The target was the PEP-CTERM protein-sorting domain-containing protein from Sphingopyxis.

Target sequence: MATPASAATVFTDGFEGDDPDLTVTTLDNWTVTQGVSVDVVGSPNAFTIGITPPASGNVIDLDGTPGPATITSNASLNLGFNAGDLVTFSFDVGGAQRNSVADNFQAILFLDPSKVSGLTGTGLTSTGFGSTANSIFSSVSIPGSTAFTTSSISFIATGAGTIRMAFGTTSADNIGPLLDNVRLDVSAVPEPATWAMMLLGLGFVGGAMRARRRKQNVAVRYA

Starting binder sequence: NEEEKEKKVAELKKKEEEAFLKFYDAFNESLKSGFKPDKAKKADEEWEAAQEAYKEYIEALNQ

Predicted complex (target, then binder):
Amino acid sequence: MATPASAATVFTDGFEGDDPDLTVTTLDNWTVTQGVSVDVVGSPNAFTIGITPPASGNVIDLDGTPGPATITSNASLNLGFNAGDLVTFSFDVGGAQRNSVADNFQAILFLDPSKVSGLTGTGLTSTGFGSTANSIFSSVSIPGSTAFTTSSISFIATGAGTIRMAFGTTSADNIGPLLDNVRLDVSAVPEPATWAMMLLGLGFVGGAMRARRRKQNVAVRYA
Amino acid sequence: NEEEKEKKVAELKKKEEEAFLKFYDAFNESLKSGFKPDKAKKADEEWEAAQEAYKEYIEALNQ
Repeated sequence: MATPASAATVFTDGFEGDDPDLTVTTLDNWTVTQGVSVDVVGSPNAFTIGITPPASGNVIDLDGTPGPATITSNASLNLGFNAGDLVTFSFDVGGAQRNSVADNFQAILFLDPSKVSGLTGTGLTSTGFGSTANSIFSSVSIPGSTAFTTSSISFIATGAGTIRMAFGTTSADNIGPLLDNVRLDVSAVPEPATWAMMLLGLGFVGGAMRARRRKQNVAVRYA
Repeated sequence: NEEEKEKKVAELKKKEEEAFLKFYDAFNESLKSGFKPDKAKKADEEWEAAQEAYKEYIEALNQ
């Protein structure tokens, strides 16, 4: 699916393509890559565990039966970004809703961190940031009573790269955390007004940072 | 031909899946150790191998 660079959701998953079940190791778009399993919690179970219902029926319990897991997005999704893109990885996450015991929650992007600038987040993943040679992530403790909260990790790409998404928990004796409504947005960051004013001295606005874009192609570039 | 392409894509998919799991195991061991040099080096080596397998699979998938 190709989307325009200026407003591009390139991936969504509310887990509605996955059948509710316990002890799941393969989902439509994800595979367990560490640990044991996840549970797909849906009707009839979605409302019996005391959670605030998501907009659709299914949620993922990352501490599956009999134990927790990390799920990683499948390679076939072939997700990536280009220099200048704003990349936003967002999801709904909540505590187990069945006790007050806190659960570790990790949201991970496997990528080349040298391509990342301006790492930030919102919601429950507004803290806990770290990186390795091949990832950036947020790792946070989420109290079990925590309601579903839309949360995100985002950055400005300084070069092209690929992305694999992952979510996990290391809490072996806890229920949860719960995950839903995963989304990846990759969109070009609009040029600052200062750059636009410099370009308007020539009678049009366009991608001057791409030198070849200054030729007579103004109609394509936001005349 | 189409049947041969499908077999190659399936083979490369399996290779990529295996390579990524090896990487993930090494990544997790490195993280658990607090990034001891030998663990971090292993994770980086497995990452490079996984990225090569990924590239081959995606190229075949998109032909």

All structures and binding outcomes described here were computed, and none was measured.

## Mutant 1: Asn28Thr

Asn28, in the binder's first helix, rested against target Gln34. With Asn28Thr, predicted binding moved upward. Threonine kept the packing and added a hydrogen bond to Gln34, probably because its short, branched side chain held a hydroxyl within reach of the amide. This mutant became the parent sequence.

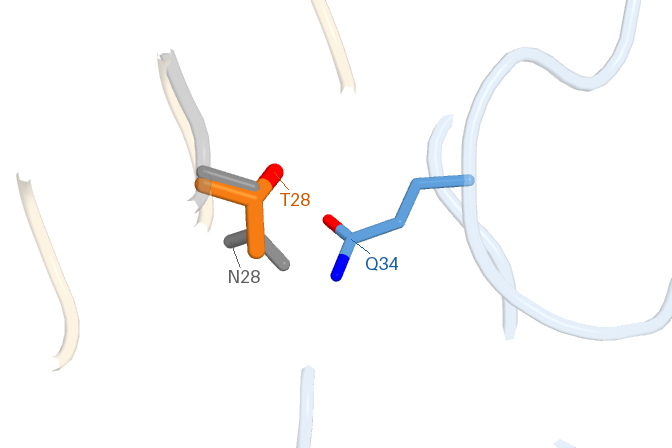
Asn28Thr beside target Gln34, with the old side chain in gray, the new one in orange and the target in blue. The close-ups each come from a single predicted structure, whose polar contacts are dashed; the text counts only contacts that most of the models share.

## Mutant 2: Glu16Asp

Glu16, also in the binder's first helix, touched target Ala75 and formed a salt bridge with target Arg164. If Glu16Asp was introduced, binding was predicted to weaken sharply. Aspartate kept the charge but, one methylene shorter, hardly reached either partner, which likely explained the loss. Elsewhere, binder Asp44 lost its hydrogen bond to target Asn134, while binder Phe27 and Phe35 gained contact with target Ile108 and Phe137, respectively. Glu16 was retained.

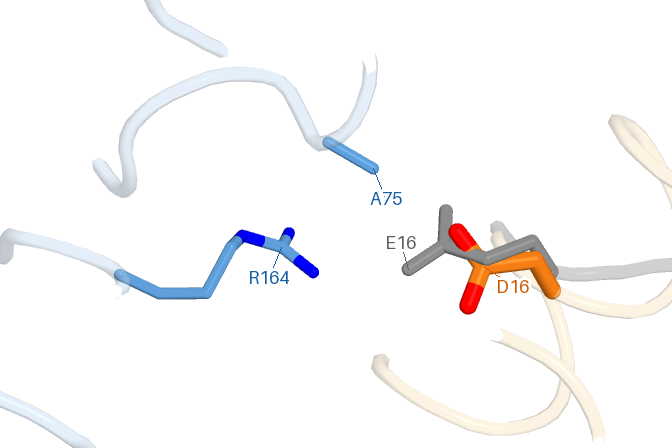
Glu16Asp with target Ala75 and Arg164.

## Mutant 3: Phe27Met

The ring of Phe27, in the binder's first helix, lay against target Phe110 and Thr132. The computed affinity with Phe27Met trailed that of the parent sequence by a wide margin. No reliable binding arrangement emerged, so the new contacts were unknown. Methionine may have given up a flat packing surface while offering little in return. The change was dropped.

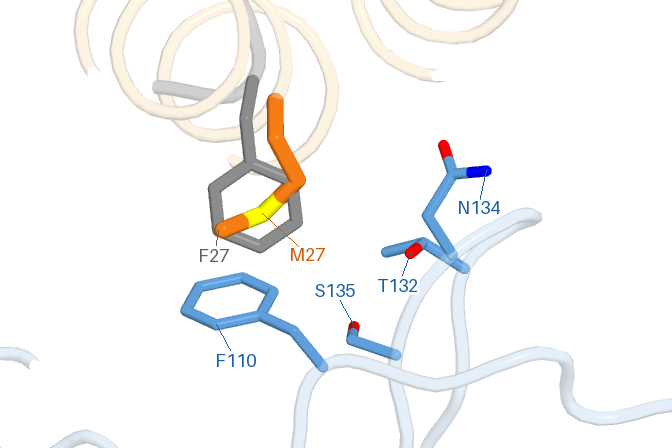
Phe27Met with target Phe110, Thr132, Asn134 and Ser135.

## Mutant 4: Ala43Leu

Ala43, in the binder's second helix, only grazed target Asn134. According to the model, Ala43Leu greatly weakened the interface. The binder could not be placed with confidence, perhaps because this edge of the interface did not accommodate a larger side chain. Alanine stayed.

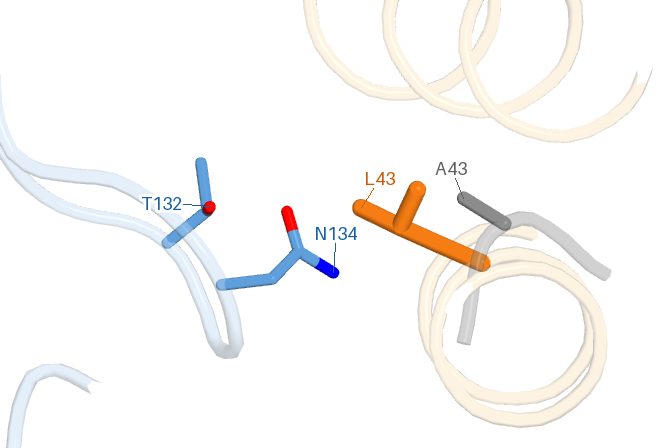
Ala43Leu near target Thr132 and Asn134.

## Mutant 5: Phe27Arg

Phe27Arg put a long, positively charged side chain in place of the binder ring that touched target Phe110 and Thr132. For this mutant, the predicted strength of binding grew. Arginine no longer packed against Thr132, but it stayed on Phe110 and formed a hydrogen bond to target Ser135. Unlike methionine, it has a flat end group that donates hydrogen bonds, which may have let it combine packing with a polar anchor. The change entered the parent sequence.

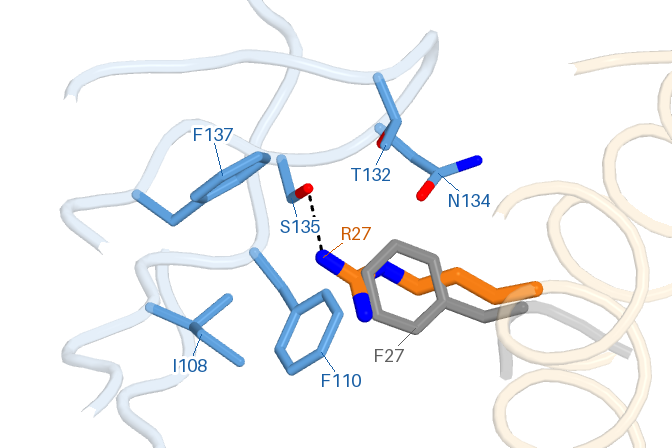
Phe27Arg among target residues including Phe110, Thr132 and Ser135.

## Mutant 6: Tyr24Phe

Tyr24, in the binder's first helix, contacted target Gln34, Thr70 and Phe110. Compared with the parent sequence, Tyr24Phe produced looser predicted binding. Phenylalanine kept those partners and also touched target Thr33, so the contacts did not explain the decline. A large ring stripped of its hydroxyl may have been a poorer match for this partly polar patch. The change was not kept.

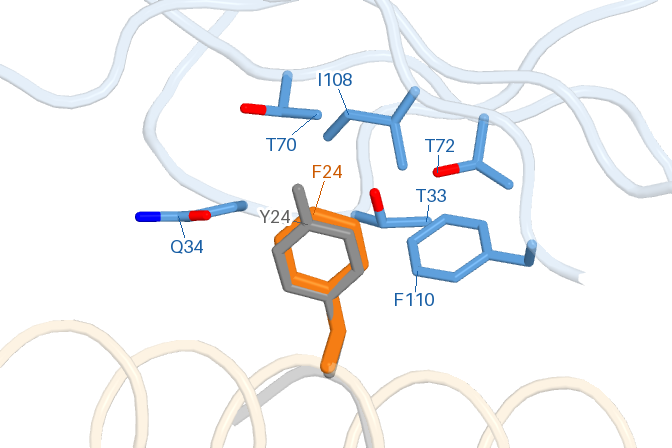
Tyr24Phe among target residues including Thr33, Gln34, Thr70 and Phe110.

## Mutant 7: Glu16Tyr

Glu16Tyr placed a neutral aromatic residue where the binder's glutamate met target Ala75 and paired with target Arg164. The direction of predicted binding was steeply downward. The model settled on no dependable complex, plausibly because tyrosine added bulk and could not form the salt bridge. The parent sequence stood.

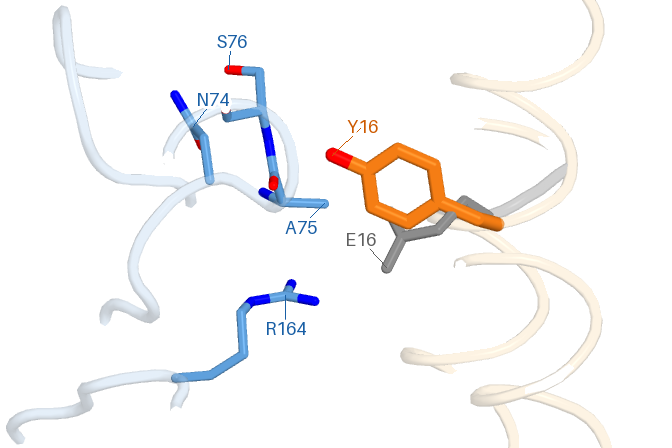
Glu16Tyr overlaid on the parent's pose, with target Asn74, Ala75, Ser76 and Arg164.

## Mutant 8: Thr28Leu

Binder Thr28 both touched target Gln34 and formed a hydrogen bond with it. Once Thr28Leu was introduced, binding was expected to weaken greatly. Leucine still touched Gln34 but had no hydroxyl for the bond, and the neighboring hydrogen bond from binder Arg27 to target Ser135 also disappeared. Nonpolar contact apparently could not replace these polar links. Threonine was kept.

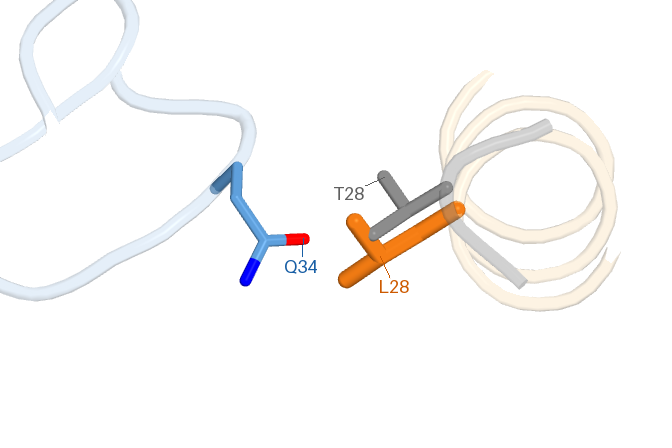
Thr28Leu beside target Gln34.

## Mutant 9: Glu16Asp

Glu16Asp came up again, now in a parent sequence carrying Arg27, where binder Glu16 still engaged target Ala75 and Arg164. Its predicted affinity fell far short of the parent's. This time no trustworthy pose was found, consistent with aspartate being too short for the salt bridge. The change was again discarded.

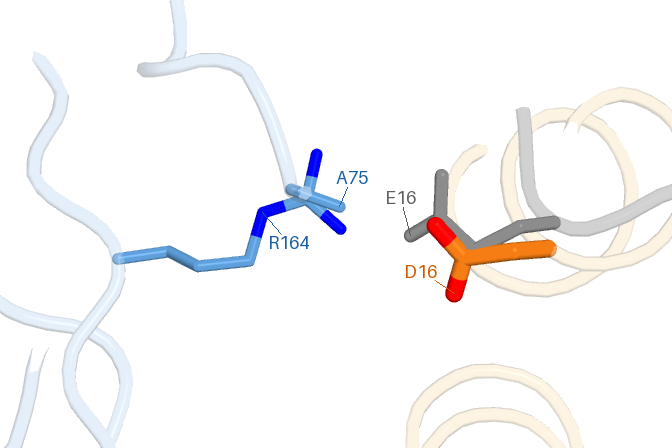
Glu16Asp near target Ala75 and Arg164.

## Mutant 10: Tyr24Leu

Tyr24Leu swapped the binder ring lying against target Gln34, Thr70 and Phe110 for a smaller, branched side chain. The model indicated a stronger interface. Leucine touched target Thr33, Gln34 and Phe110, leaving Thr70. Binder Trp47 also gained contact with target Leu111, while binder Phe20 lost contact with target Thr33. Since phenylalanine had fared worse, removal of the hydroxyl was an unlikely explanation, and leucine's compact shape may instead have let the helices settle more favorably. The change was carried forward.

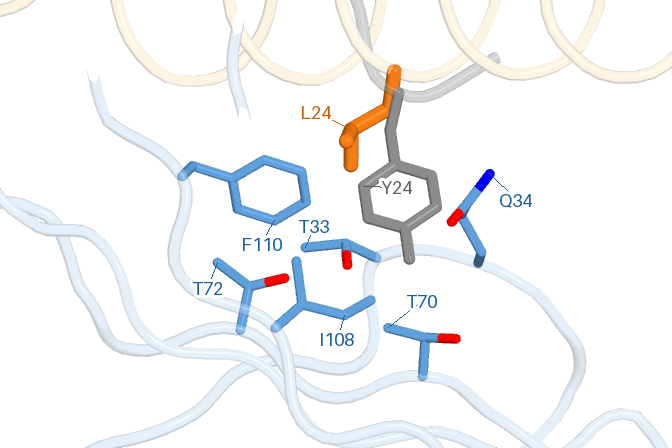
Tyr24Leu among target residues including Thr33, Gln34, Thr70 and Phe110.

## Mutant 11: Ala43Gln

Ala43Gln put a longer, polar side chain at the binder position that just brushed target Asn134. For this mutant, computed binding strength shrank markedly. Glutamine did form a hydrogen bond to Asn134, so the contacts alone did not account for the loss. Taken with Ala43Leu, the result suggested that extra bulk was costly here regardless of polarity. Alanine remained.

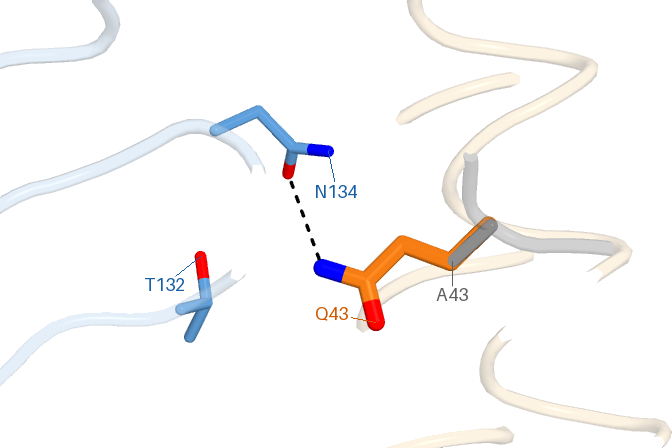
Ala43Gln with target Thr132 and Asn134.

## Mutant 12: Phe23Trp

Phe23, in the binder's first helix, sat against target Phe110 and Asn134. Relative to the parent sequence, Phe23Trp gave much looser modelled binding. The binder's placement became uncertain, possibly because the larger indole did not fit the space that phenylalanine had filled. The change was dropped.

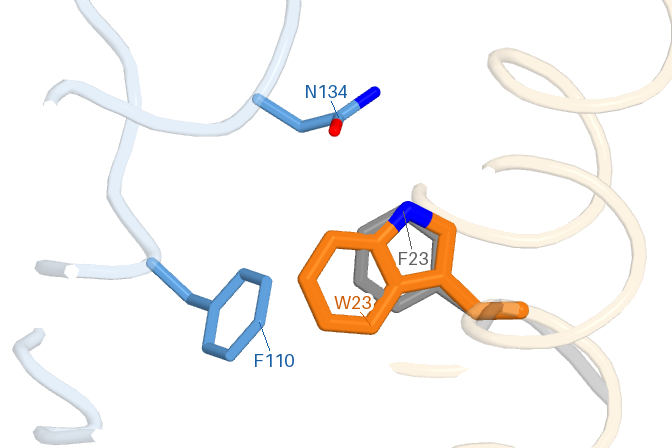
Phe23Trp overlaid on the parent's pose, with target Phe110 and Asn134.

## Mutant 13: Glu29Ala

Glu29, in the binder's first helix, had no lasting contact with the target. With Glu29Ala, predicted binding showed no clear movement either way. Alanine also stayed off the target, suggesting that this side chain mattered little to the interface. The parent sequence was retained.

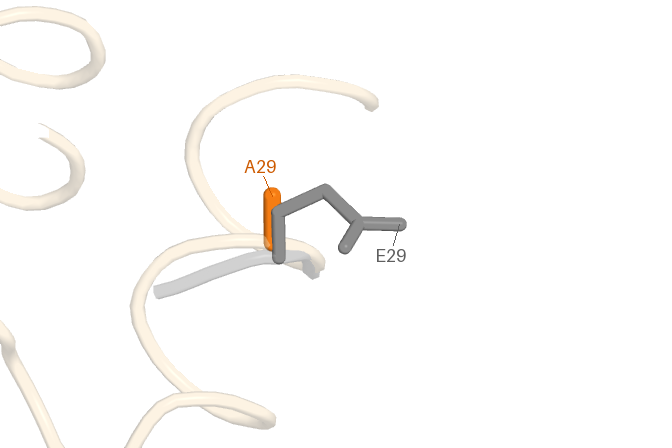
Glu29Ala, with no target residue close enough to draw.

## Mutant 14: Glu6Lys

Glu6, near the start of the binder's first helix, likewise lacked a steady partner on the target. If Glu6Lys was introduced, binding was expected to stay about the same. Lysine found no partner either, so the charge reversal was probably too remote to matter. It was not adopted.

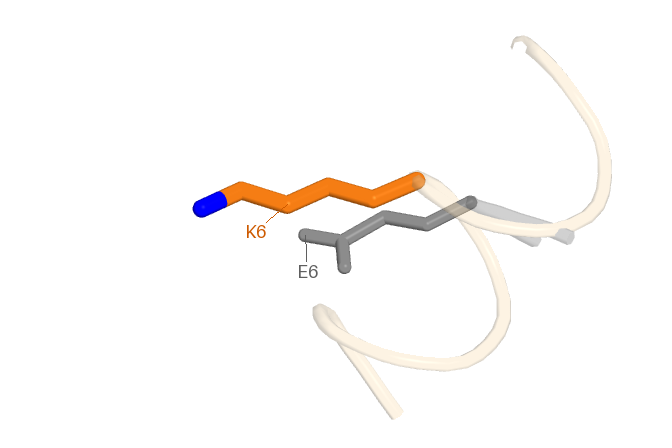
Glu6Lys, with no target residue near enough to appear.

## Mutant 15: Glu16Arg

Glu16Arg reversed the charge of the binder residue that touched target Ala75 and bridged to target Arg164. The modelled affinity lay far below that of the parent sequence. No convincing complex emerged, likely because an attraction to Arg164 had become a repulsion. Glutamate stayed.

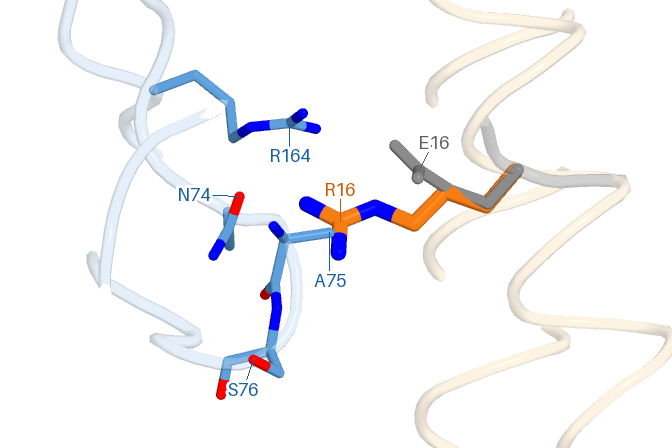
Glu16Arg overlaid on the parent's pose, with target Asn74, Ala75, Ser76 and Arg164.

## Mutant 16: Tyr54Ile

Tyr54, in the binder's second helix, leaned on target Ala75 and Thr162 and formed a hydrogen bond to target Asn78. In the model, Tyr54Ile severely weakened the interface. Isoleucine held no steady contact with the target, and the binder shifted position. Tyrosine's reach, ring and hydroxyl had probably helped to fix this end of the helix in place. The change was discarded.

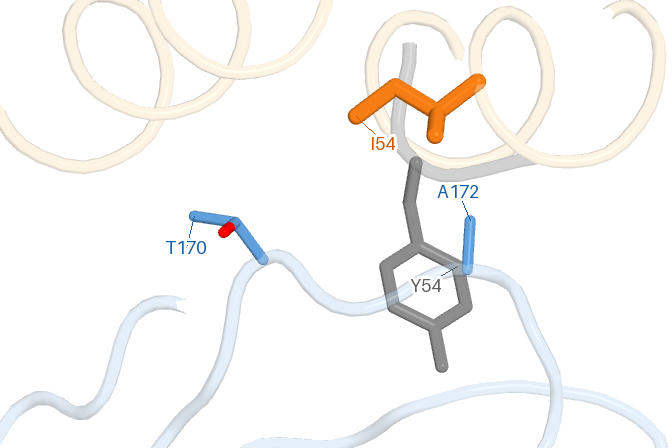
Tyr54Ile with the parent binder overlaid on the new pose, near target Thr170 and Ala172.

## Mutant 17: Asp44Phe

Asp44, in the binder's second helix, by now made only glancing contact with target Ala133 and Asn134. For the Asp44Phe mutant, predicted binding strength fell steeply. The pose was too uncertain to show why, though a bulky nonpolar ring may have been a poor neighbor for the polar Asn134. Aspartate was kept.

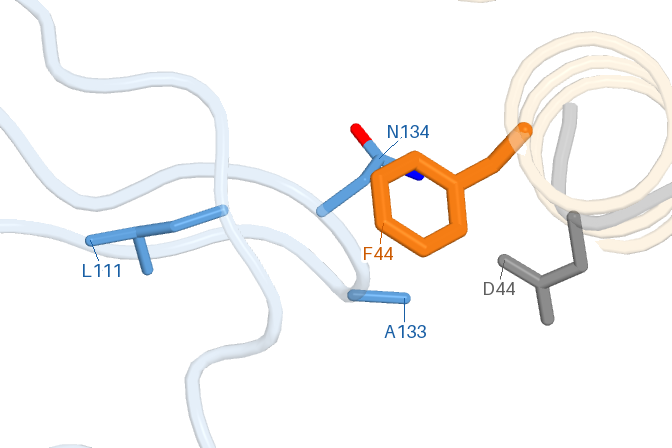
Asp44Phe overlaid on the parent's pose, with target Leu111, Ala133 and Asn134.

## Final design

The best design was mutant 10, carrying Tyr24Leu + Phe27Arg + Asn28Thr. Its predicted binding was far better than that of the starting binder, and its interface was modelled with confidence.

Final binder sequence: NEEEKEKKVAELKKKEEEAFLKFLDARTESLKSGFKPDKAKKADEEWEAAQEAYKEYIEALNQ

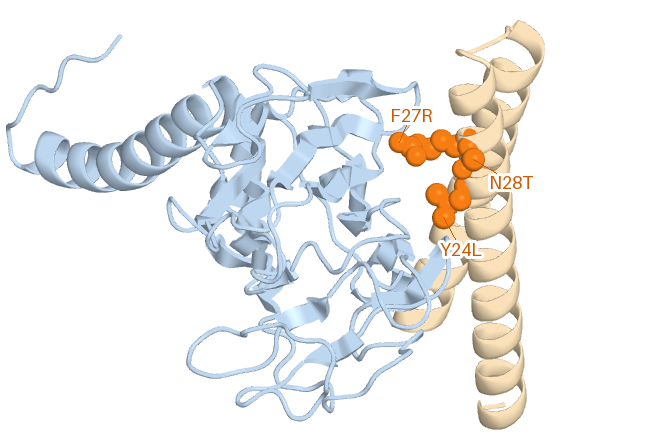
The final complex, with the target in pale blue, the binder in pale orange and the side chains from Tyr24Leu + Phe27Arg + Asn28Thr as orange spheres.

## What the target wants from a binder

The predictions favored a largely hydrophobic cluster around target Phe110, made of binder Phe20, Phe23, Leu24 and Trp47 and joined by Arg27. Shape appeared to matter more than bulk: leucine beat tyrosine and phenylalanine at position 24, and phenylalanine beat tryptophan at 23.

Around that cluster, they favored polar side chains long enough to meet specific partners. Binder Glu16 paired with target Arg164, while binder Arg27, Thr28 and Tyr54 formed hydrogen bonds to target Ser135, Gln34 and Asn78, respectively. Binder Leu21, Phe35, Gln51, Tyr57, Ile58 and Leu61 also touched the target but, like Phe20 and Trp47, were never varied.

In the binder, the predictions argued against aspartate, tyrosine or arginine at 16, methionine at 27, leucine at 28 and isoleucine at 54. They also disfavored larger side chains at 43 and 44, beside target Asn134, even when a hydrogen bond was gained. The changes away from the interface, at binder positions 6 and 29, offered no predicted benefit.